Our target is DNA primase from Enterobacteriaceae, or possibly just one domain of it. The site we are looking at is a set of strands and adjoining loops, where basic and polar side chains sit among alanines and aromatic rings.

Here is the target: MSDILKIIGSCVHLDRQGKNHVGFCPLHSEKTPSFTVYPAAQNFRCFGCGVQGDAADFAKLMLDRGLDAVLNVNLHVAPGFTGTVVVHLKEWRHVCDYPLVNGEHIATLSSFLEMARQAGWSVTSEQGVCNA

And here is the starting nanobody: QVQLQESGGGLVQPGGSLRLSCAASGDISRLDEVGWYRQAPGHQRELVAVKPYFAKDRYTESVKGRFTISRDNARKMVYLQMNSLKPEDTAVYYCNADVPRKDGDGYELYDYWGQGTQVTVSS

A model of the two together, with the target as the first chain:
């Protein structure tokens, strides 16, 4: 496996951009893709965080970080499903997934309690006393 | 707008030399990877030489030791010195250059191609 595009493409989703390929950097957080793979020179560079090197350097960086940069999962949903799927992971492994159905929501505790109040429920805390 | 313009092609005898030039113009803060490619009739465009941002230059095996890529960053010029030319070097030669551009809090890397310059090696 000597072609850098095949090696990195197995870990990072890449889109062709002219002769090069671009994706989100697996080594830092960003909202705009800045991770570039150069098939002609057989190297990569992230314009966001500055990491760069050849395929061996990439493999070492990923190993040192404990990343299998991209997790590919098969979702268990009906054909044509549109909606939200909750995916449970443990240490980067797919454990299970399920779609949200009518009546199910993802909310913070405070948001859930507020929705319950608006629906006419009385919601009280057993603490009863404001402590500092 | 970024434009690349090749020059220096022509007809040359086997064993001769040519120096191709590529002038980059437009809104360019710097060039990243630069390279030369060629396309002979009936063949796909192939890499000839590449000068990457941070690594050693690379050459296709058939030109190694005969061709040298170079650049002048101040003038935004890319060059290909071609020595010991052979008939199999006959092709249209294209300049390619990557230009990074800021895009908000990130960047985009665009590559540009010249129109090509004909190199013909024949006795």

Numbering runs sequentially along each chain, without an antibody scheme. All structures and binding effects are computed rather than measured, so they may be mistaken. Every substitution is in the binder, and we compare each variant with the parent sequence, the best design up to that point.

## Variant 1

We begin with Glu33→Asp + Phe54→Ser. In CDR1, Glu33 forms a salt bridge with target Lys19 and rests against target Tyr38. In CDR2, Phe54 covers target Asn43 and Gln52.

The pair appears detrimental to predicted binding, and no reliable pose emerges. Both side chains get shorter, so lost reach is a plausible cause, though we cannot separate the two.

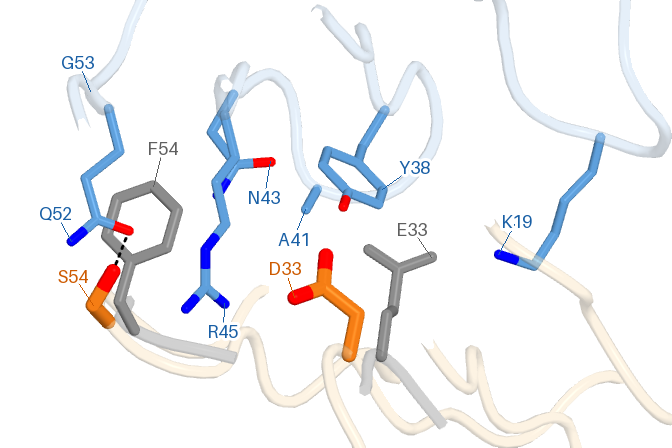
Glu33→Asp + Phe54→Ser near target Lys19, Tyr38, Asn43 and Gln52, with old side chains gray, new ones orange and target residues blue. Throughout, dashed lines are the polar contacts of just the one model drawn; the description keeps to bonds found in a majority of the models.

## Variant 2

Next is Tyr53→Ile + Leu109→Arg. Tyr53 in CDR2 grazes target Arg45, while Leu109 in CDR3 lies against target Tyr38 and Phe47.

Owing to these substitutions, the modelled complex weakens, and its arrangement becomes uncertain. A charged arginine may be a poor replacement for a leucine lying against nonpolar surface.

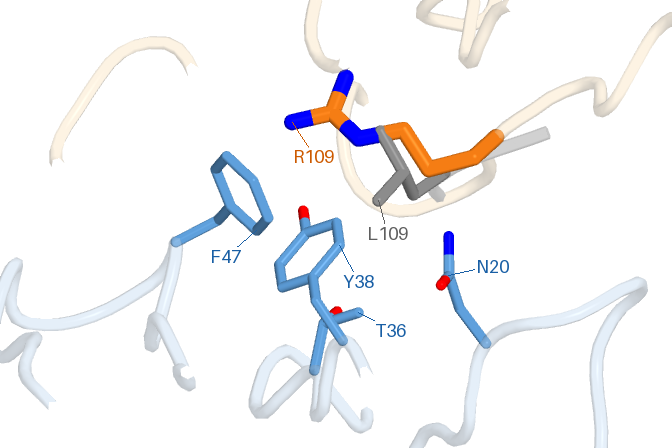
Leu109→Arg beside target Tyr38 and Phe47.

## Variant 3

Now take Val50→Ala + Arg58→Trp, both in CDR2. Val50 sits against target Ala40 and Ala41. Arg58 hydrogen-bonds to the backbone of target Ala40 and lies along target Ala41 and Gln42.

If the binder takes on this pair, its engagement is predicted to be severely impaired. We get no trustworthy pose, but alanine offers less packing and tryptophan cannot copy arginine's flexible reach, so either could loosen the hold on this loop.

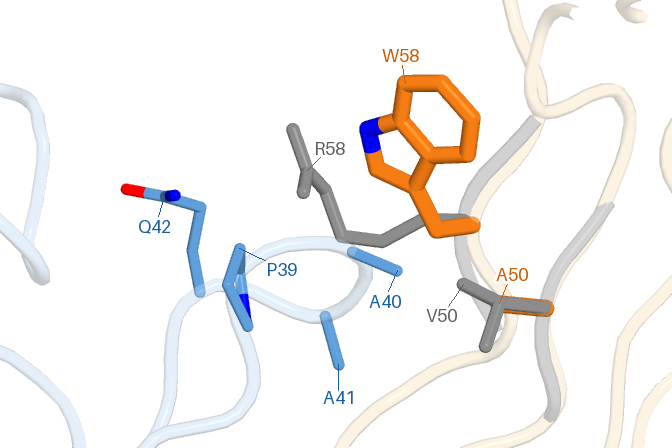
Val50→Ala + Arg58→Trp, overlaid on the parent's pose, with target Ala40, Ala41 and Gln42.

## Variant 4

Consider Tyr53→Arg + Asp103→Asn. Tyr53 only brushes target Arg45, and Asp103 in CDR3 has no lasting contact.

Carrying both, the modelled complex appears about as stable as the parent's, and we keep the parent. Neither new residue settles against the target. Binder Phe54 shifts from target Asn43 to Arg45, and binder Ala55 takes over at Asn43. The replaced side chains probably contribute little.

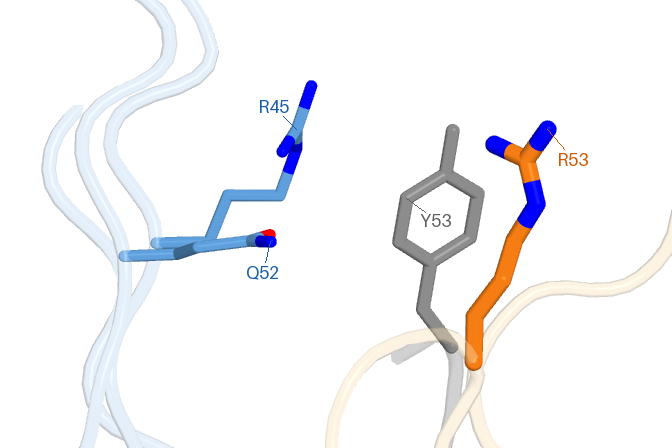
Tyr53→Arg near target Arg45 and Gln52.

## Variant 5

Here we have Asp32→Leu + Glu33→Val + Arg58→Val. Asp32 in CDR1 hydrogen-bonds to target Tyr38, Glu33 pairs with target Lys19, and Arg58 holds the backbone of target Ala40.

The trio appears highly detrimental to predicted binding, leaving no dependable pose. Hydrocarbon side chains can make none of those polar bonds, which likely explains the loss.

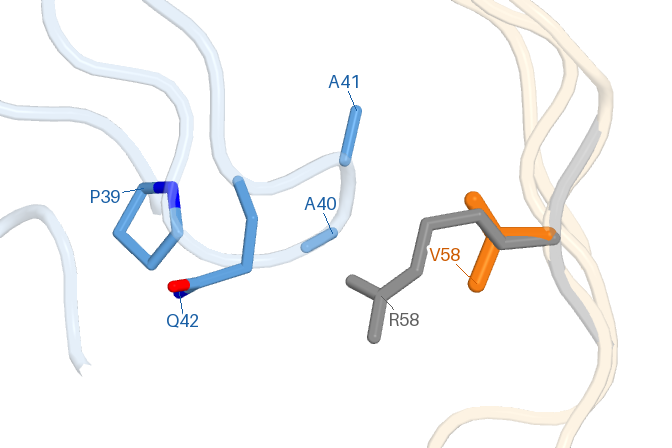
Arg58→Val, overlaid on the parent's pose, with target Ala40, Ala41 and Gln42.

## Variant 6

We turn to Glu33→Leu + Tyr53→Ser + Glu108→Tyr. Glu33 bridges to target Lys19, Tyr53 skims target Arg45, and Glu108 in CDR3 skims target Gln17.

With these substitutions, the computed complex holds about as before, and the parent stays. Leu33 lightly touches target Lys19, Tyr38 and Ala41, Ser53 still skims Arg45, and Tyr108 finds no steady partner. So the salt bridge is dispensable here. New packing may compensate, as binder Phe54 meets target Tyr38 and Arg45, and binder Pro100 meets target Phe47.

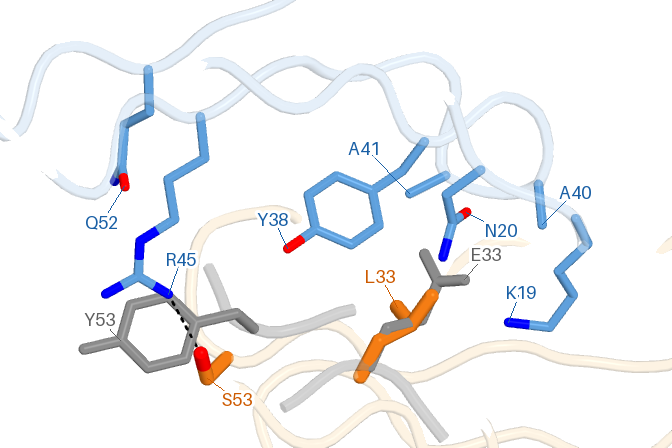
Glu33→Leu + Tyr53→Ser near target Lys19, Tyr38 and Arg45.

## Variant 7

Now for Leu31→Ile + Tyr107→Ile. Leu31 in CDR1 makes no steady contact, and Tyr107 in CDR3 leans on target Phe47.

If the binder adopts both, its engagement is expected to be enhanced, and this becomes the parent sequence. Ile31 stays out of contact. Ile107 lies against target Ser34 and Phe47 and makes a backbone-to-backbone hydrogen bond with target Pro33.

Binder Leu109 leaves the aromatic rings for a backbone hydrogen bond with target Gln17, and binder Asp105 gains one with target Thr32. The smaller isoleucine may let CDR3 settle closer, although it is not tested alone.

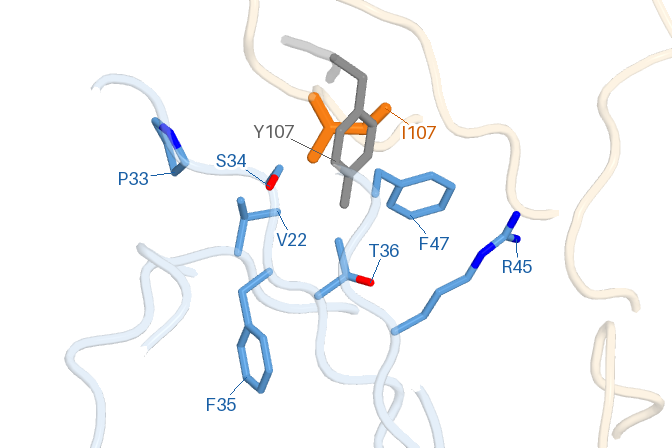
Tyr107→Ile among target Val22, Pro33, Ser34 and Phe47.

## Variant 8

Next comes Pro52→Leu + Asp98→Asn + Glu108→Tyr. Pro52 in CDR2 touches target Ala41, Asp98 in CDR3 hydrogen-bonds to target Asn20, and Glu108 grazes target Gln17.

Carrying all three, the modelled complex appears more stable, so this is our new parent. Leu52 spans target Tyr38, Ala41 and Asn43, while Asn98 and Tyr108 keep their predecessors' contacts. Binder Glu33 also gains a hydrogen bond to target Asn20. Leucine filling spare room is an attractive explanation, but the credit belongs to the group.

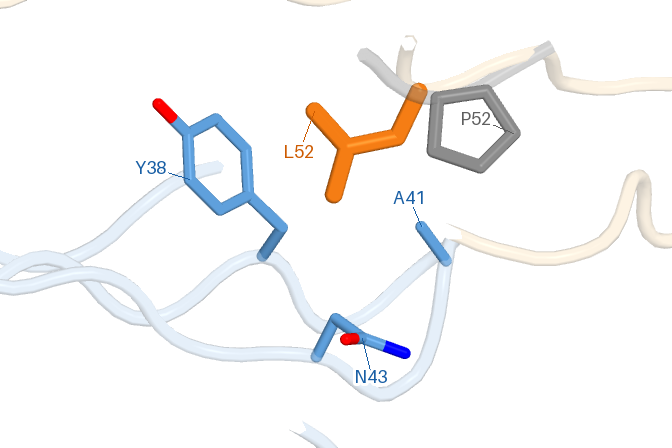
Pro52→Leu with target Tyr38, Ala41 and Asn43.

## Variant 9

Take Glu33→Pro + Ile107→Tyr. Glu33 now engages target Lys19, Asn20 and Tyr38, and Ile107 contacts target Val22, Pro33, Ser34 and Phe47.

The pair appears strongly detrimental to computed binding, with no convincing pose. Proline may distort the CDR1 backbone, and restoring tyrosine may undo the closer fit of CDR3.

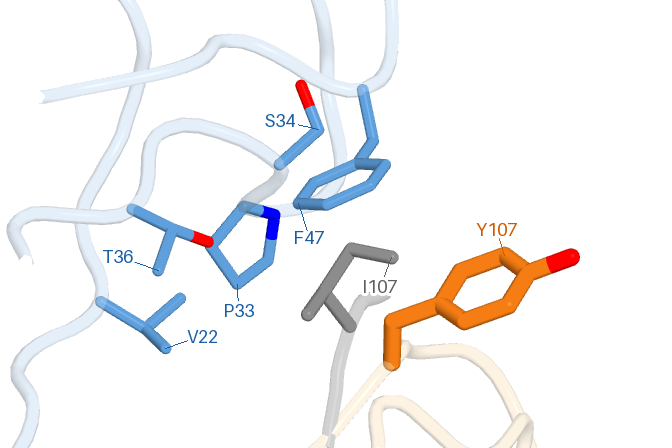
Ile107→Tyr, overlaid on the parent's pose, with target Val22, Pro33, Ser34 and Phe47.

## Variant 10

Consider Asp32→Tyr + Arg58→Leu + Gly104→Thr. Asp32 now just brushes target Tyr38 and Phe47, Arg58 bonds to target Ala40, and Gly104 in CDR3 skims target Thr32.

Owing to this combination, the predicted complex weakens sharply, and the binder cannot be placed reliably. Losing the hydrogen-bond donor at 58 is again a suspect, though added bulk at the other positions could contribute.

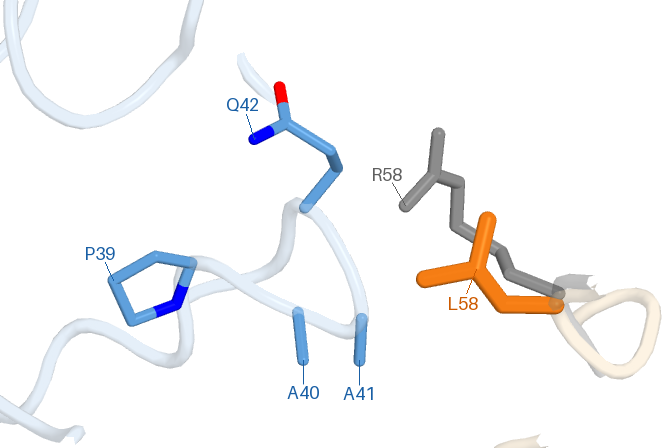
Arg58→Leu, overlaid on the parent's pose, with target Ala40, Ala41 and Gln42.

## Variant 11

Here is Glu33→Phe + Leu109→Tyr. Glu33 bonds to target Lys19 and Asn20. Leu109, alongside its backbone bond to target Gln17, nestles among target Asn20, His21, Val22 and Thr36.

If the binder takes on both rings, its engagement is predicted to be greatly impaired. Without a credible pose, we can only infer that they crowd spaces suited to slimmer side chains.

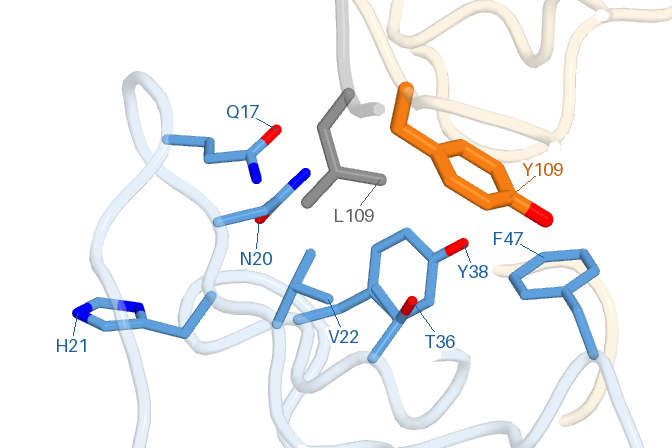
Leu109→Tyr, overlaid on the parent's pose, with target Gln17, Asn20, Val22 and Thr36.

## Variant 12

We move to Arg58→Gly + Gly106→Thr + Leu109→Arg. Arg58 holds the target's Ala40 loop, Gly106 in CDR3 grazes target Thr32 and Pro33, and Leu109 lies across the strands around target Val22.

Carrying these, the modelled complex appears far less stable than the parent's. Gly58 loses touch, Thr106 only skims target Thr32, and Arg109 abandons the strands for target Phe47. Giving up two separate footholds probably accounts for the size of the drop.

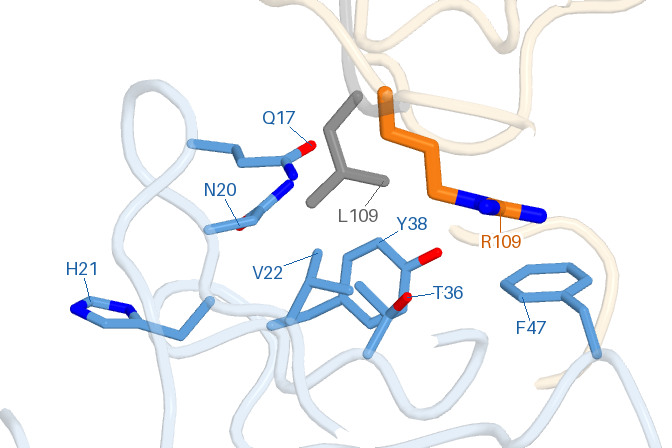
Leu109→Arg with target Gln17, Val22, Thr36 and Phe47.

## Variant 13

Now try Tyr53→His + Tyr108→Phe + Leu109→Tyr. In this parent, Tyr53 hydrogen-bonds to target Arg45, Tyr108 brushes target Gln17, and Leu109 occupies its place on the strands.

The set appears detrimental to predicted binding. Yet His53 keeps the bond, Phe108 rests on target Gln17, and Tyr109 hydrogen-bonds to target Thr36 and Tyr38. The costs may outweigh these gains: position 109 loses its backbone bond, and binder Glu33 loses target Asn20 and Tyr38.

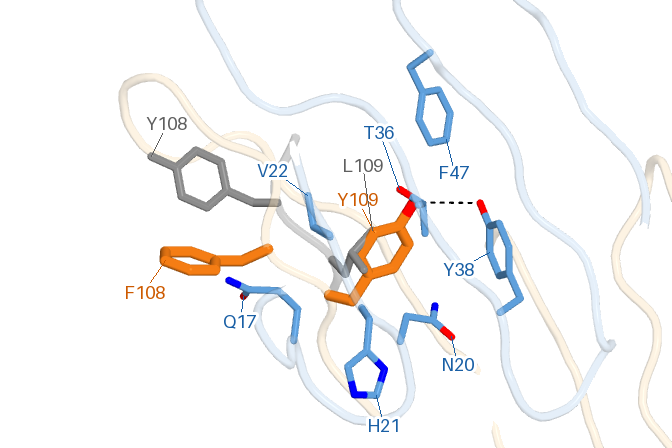
Tyr108→Phe + Leu109→Tyr near target Gln17, Asn20, Thr36 and Tyr38.

## Variant 14

Next is Tyr53→Arg + Arg58→Lys. The old residues hydrogen-bond to target Arg45 and the backbone of target Ala40, respectively.

With this pair, the computed complex remains about as strong as before, and we retain the parent. Arg53 sits near the like charge of target Arg45, and Lys58 lies against target Ala41 without the backbone bond. A long, positive side chain at 58 may therefore matter more than that particular bond.

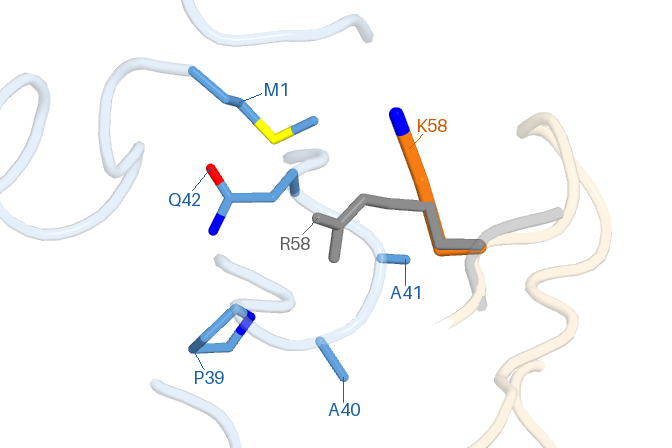
Arg58→Lys beside target Ala40, Ala41 and Gln42.

## Variant 15

Take Gly106→Met + Tyr108→Asn + Asp111→Tyr, all in CDR3. Gly106 skims target Thr32 and Pro33, and Tyr108 skims target Gln17. Asp111 forms a salt bridge with target Lys19 and hydrogen-bonds to its backbone.

If the binder adopts these, its engagement is expected to suffer heavily. Met106 reaches target Phe47, Asn108 still grazes Gln17, and Tyr111 lies along target Gln17 to Lys19, bonding to the Gln17 backbone. That packing may be too little to replace the lost charge pair.

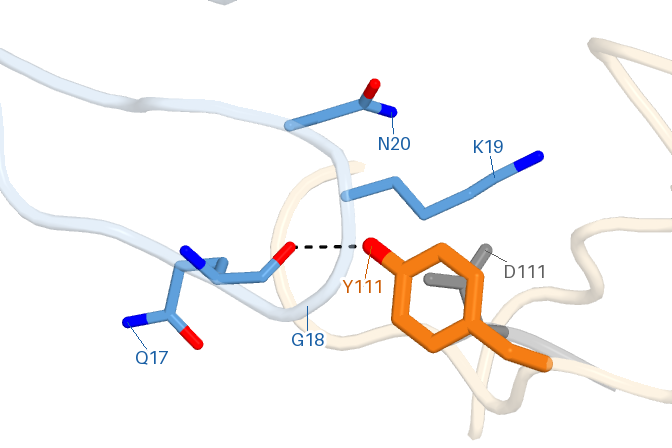
Asp111→Tyr with target Gln17, Gly18, Lys19 and Asn20.

## Variant 16

Consider Phe54→Lys + Gly104→Glu. Phe54 rests against target Asn43, Phe44, Arg45 and Gln52, while Gly104 grazes target Thr32.

Carrying both, the modelled complex appears more stable than the parent's, and we keep them. Lys54 merely brushes target Gln52, and Glu104 brushes Thr32. Binder Tyr53 gains a backbone hydrogen bond to target Gln52, which may help, but the contacts do not fully explain the gain.

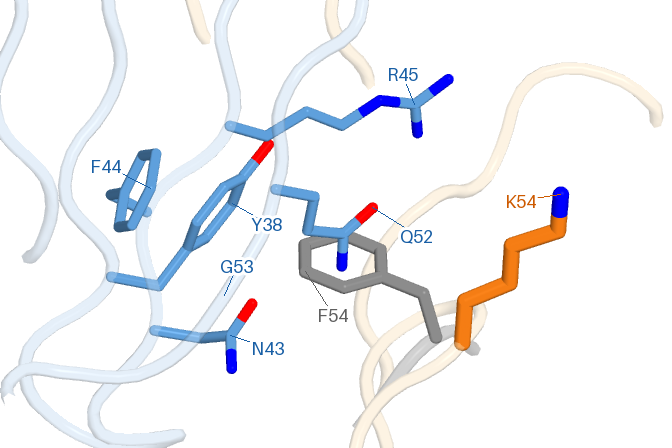
Phe54→Lys near target Asn43, Phe44, Arg45 and Gln52.

## What the predictions favor

Variant 16 is the best design overall, predicted to bind far better than the start, with moderate confidence in its interface. It carries Leu31→Ile + Pro52→Leu + Phe54→Lys + Asp98→Asn + Gly104→Glu + Tyr107→Ile + Glu108→Tyr.

Here is its sequence: QVQLQESGGGLVQPGGSLRLSCAASGDISRIDEVGWYRQAPGHQRELVAVKLYKAKDRYTESVKGRFTISRDNARKMVYLQMNSLKPEDTAVYYCNANVPRKDEDGIYLYDYWGQGTQVTVSS

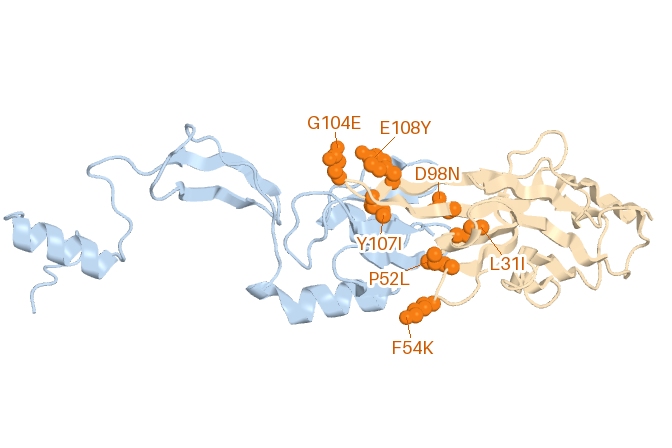
The final complex, with the target pale blue, the binder pale orange and side chains that differ from the start as orange spheres.

So what does this target want? First, the predictions favor medium-sized aliphatic side chains. Binder Leu52 fits against target Tyr38, Ala41 and Asn43. Binder Ile107 and Leu109 lie around target Val22, secured by backbone hydrogen bonds to target Pro33 and Gln17.

Second, they favor a long, positive residue at binder position 58, arginine or lysine, beside the target's alanine pair, with binder Leu47 and Val50 supplying nonpolar contact.

Third, they favor acidic partners for the target's basic residues. Binder Glu33 and Asp111 pair with target Lys19, and binder Asp32 with target Arg45, although leucine at 33 is tolerated in one combination. Binder position 53 seems more permissive, accepting arginine or serine.

The predictions argue against hydrophobic residues or glycine at 58, arginine or tyrosine at 109, proline or phenylalanine at 33, and tyrosine at 107 or 111. Because every variant changes several residues together, each of these preferences remains an inference.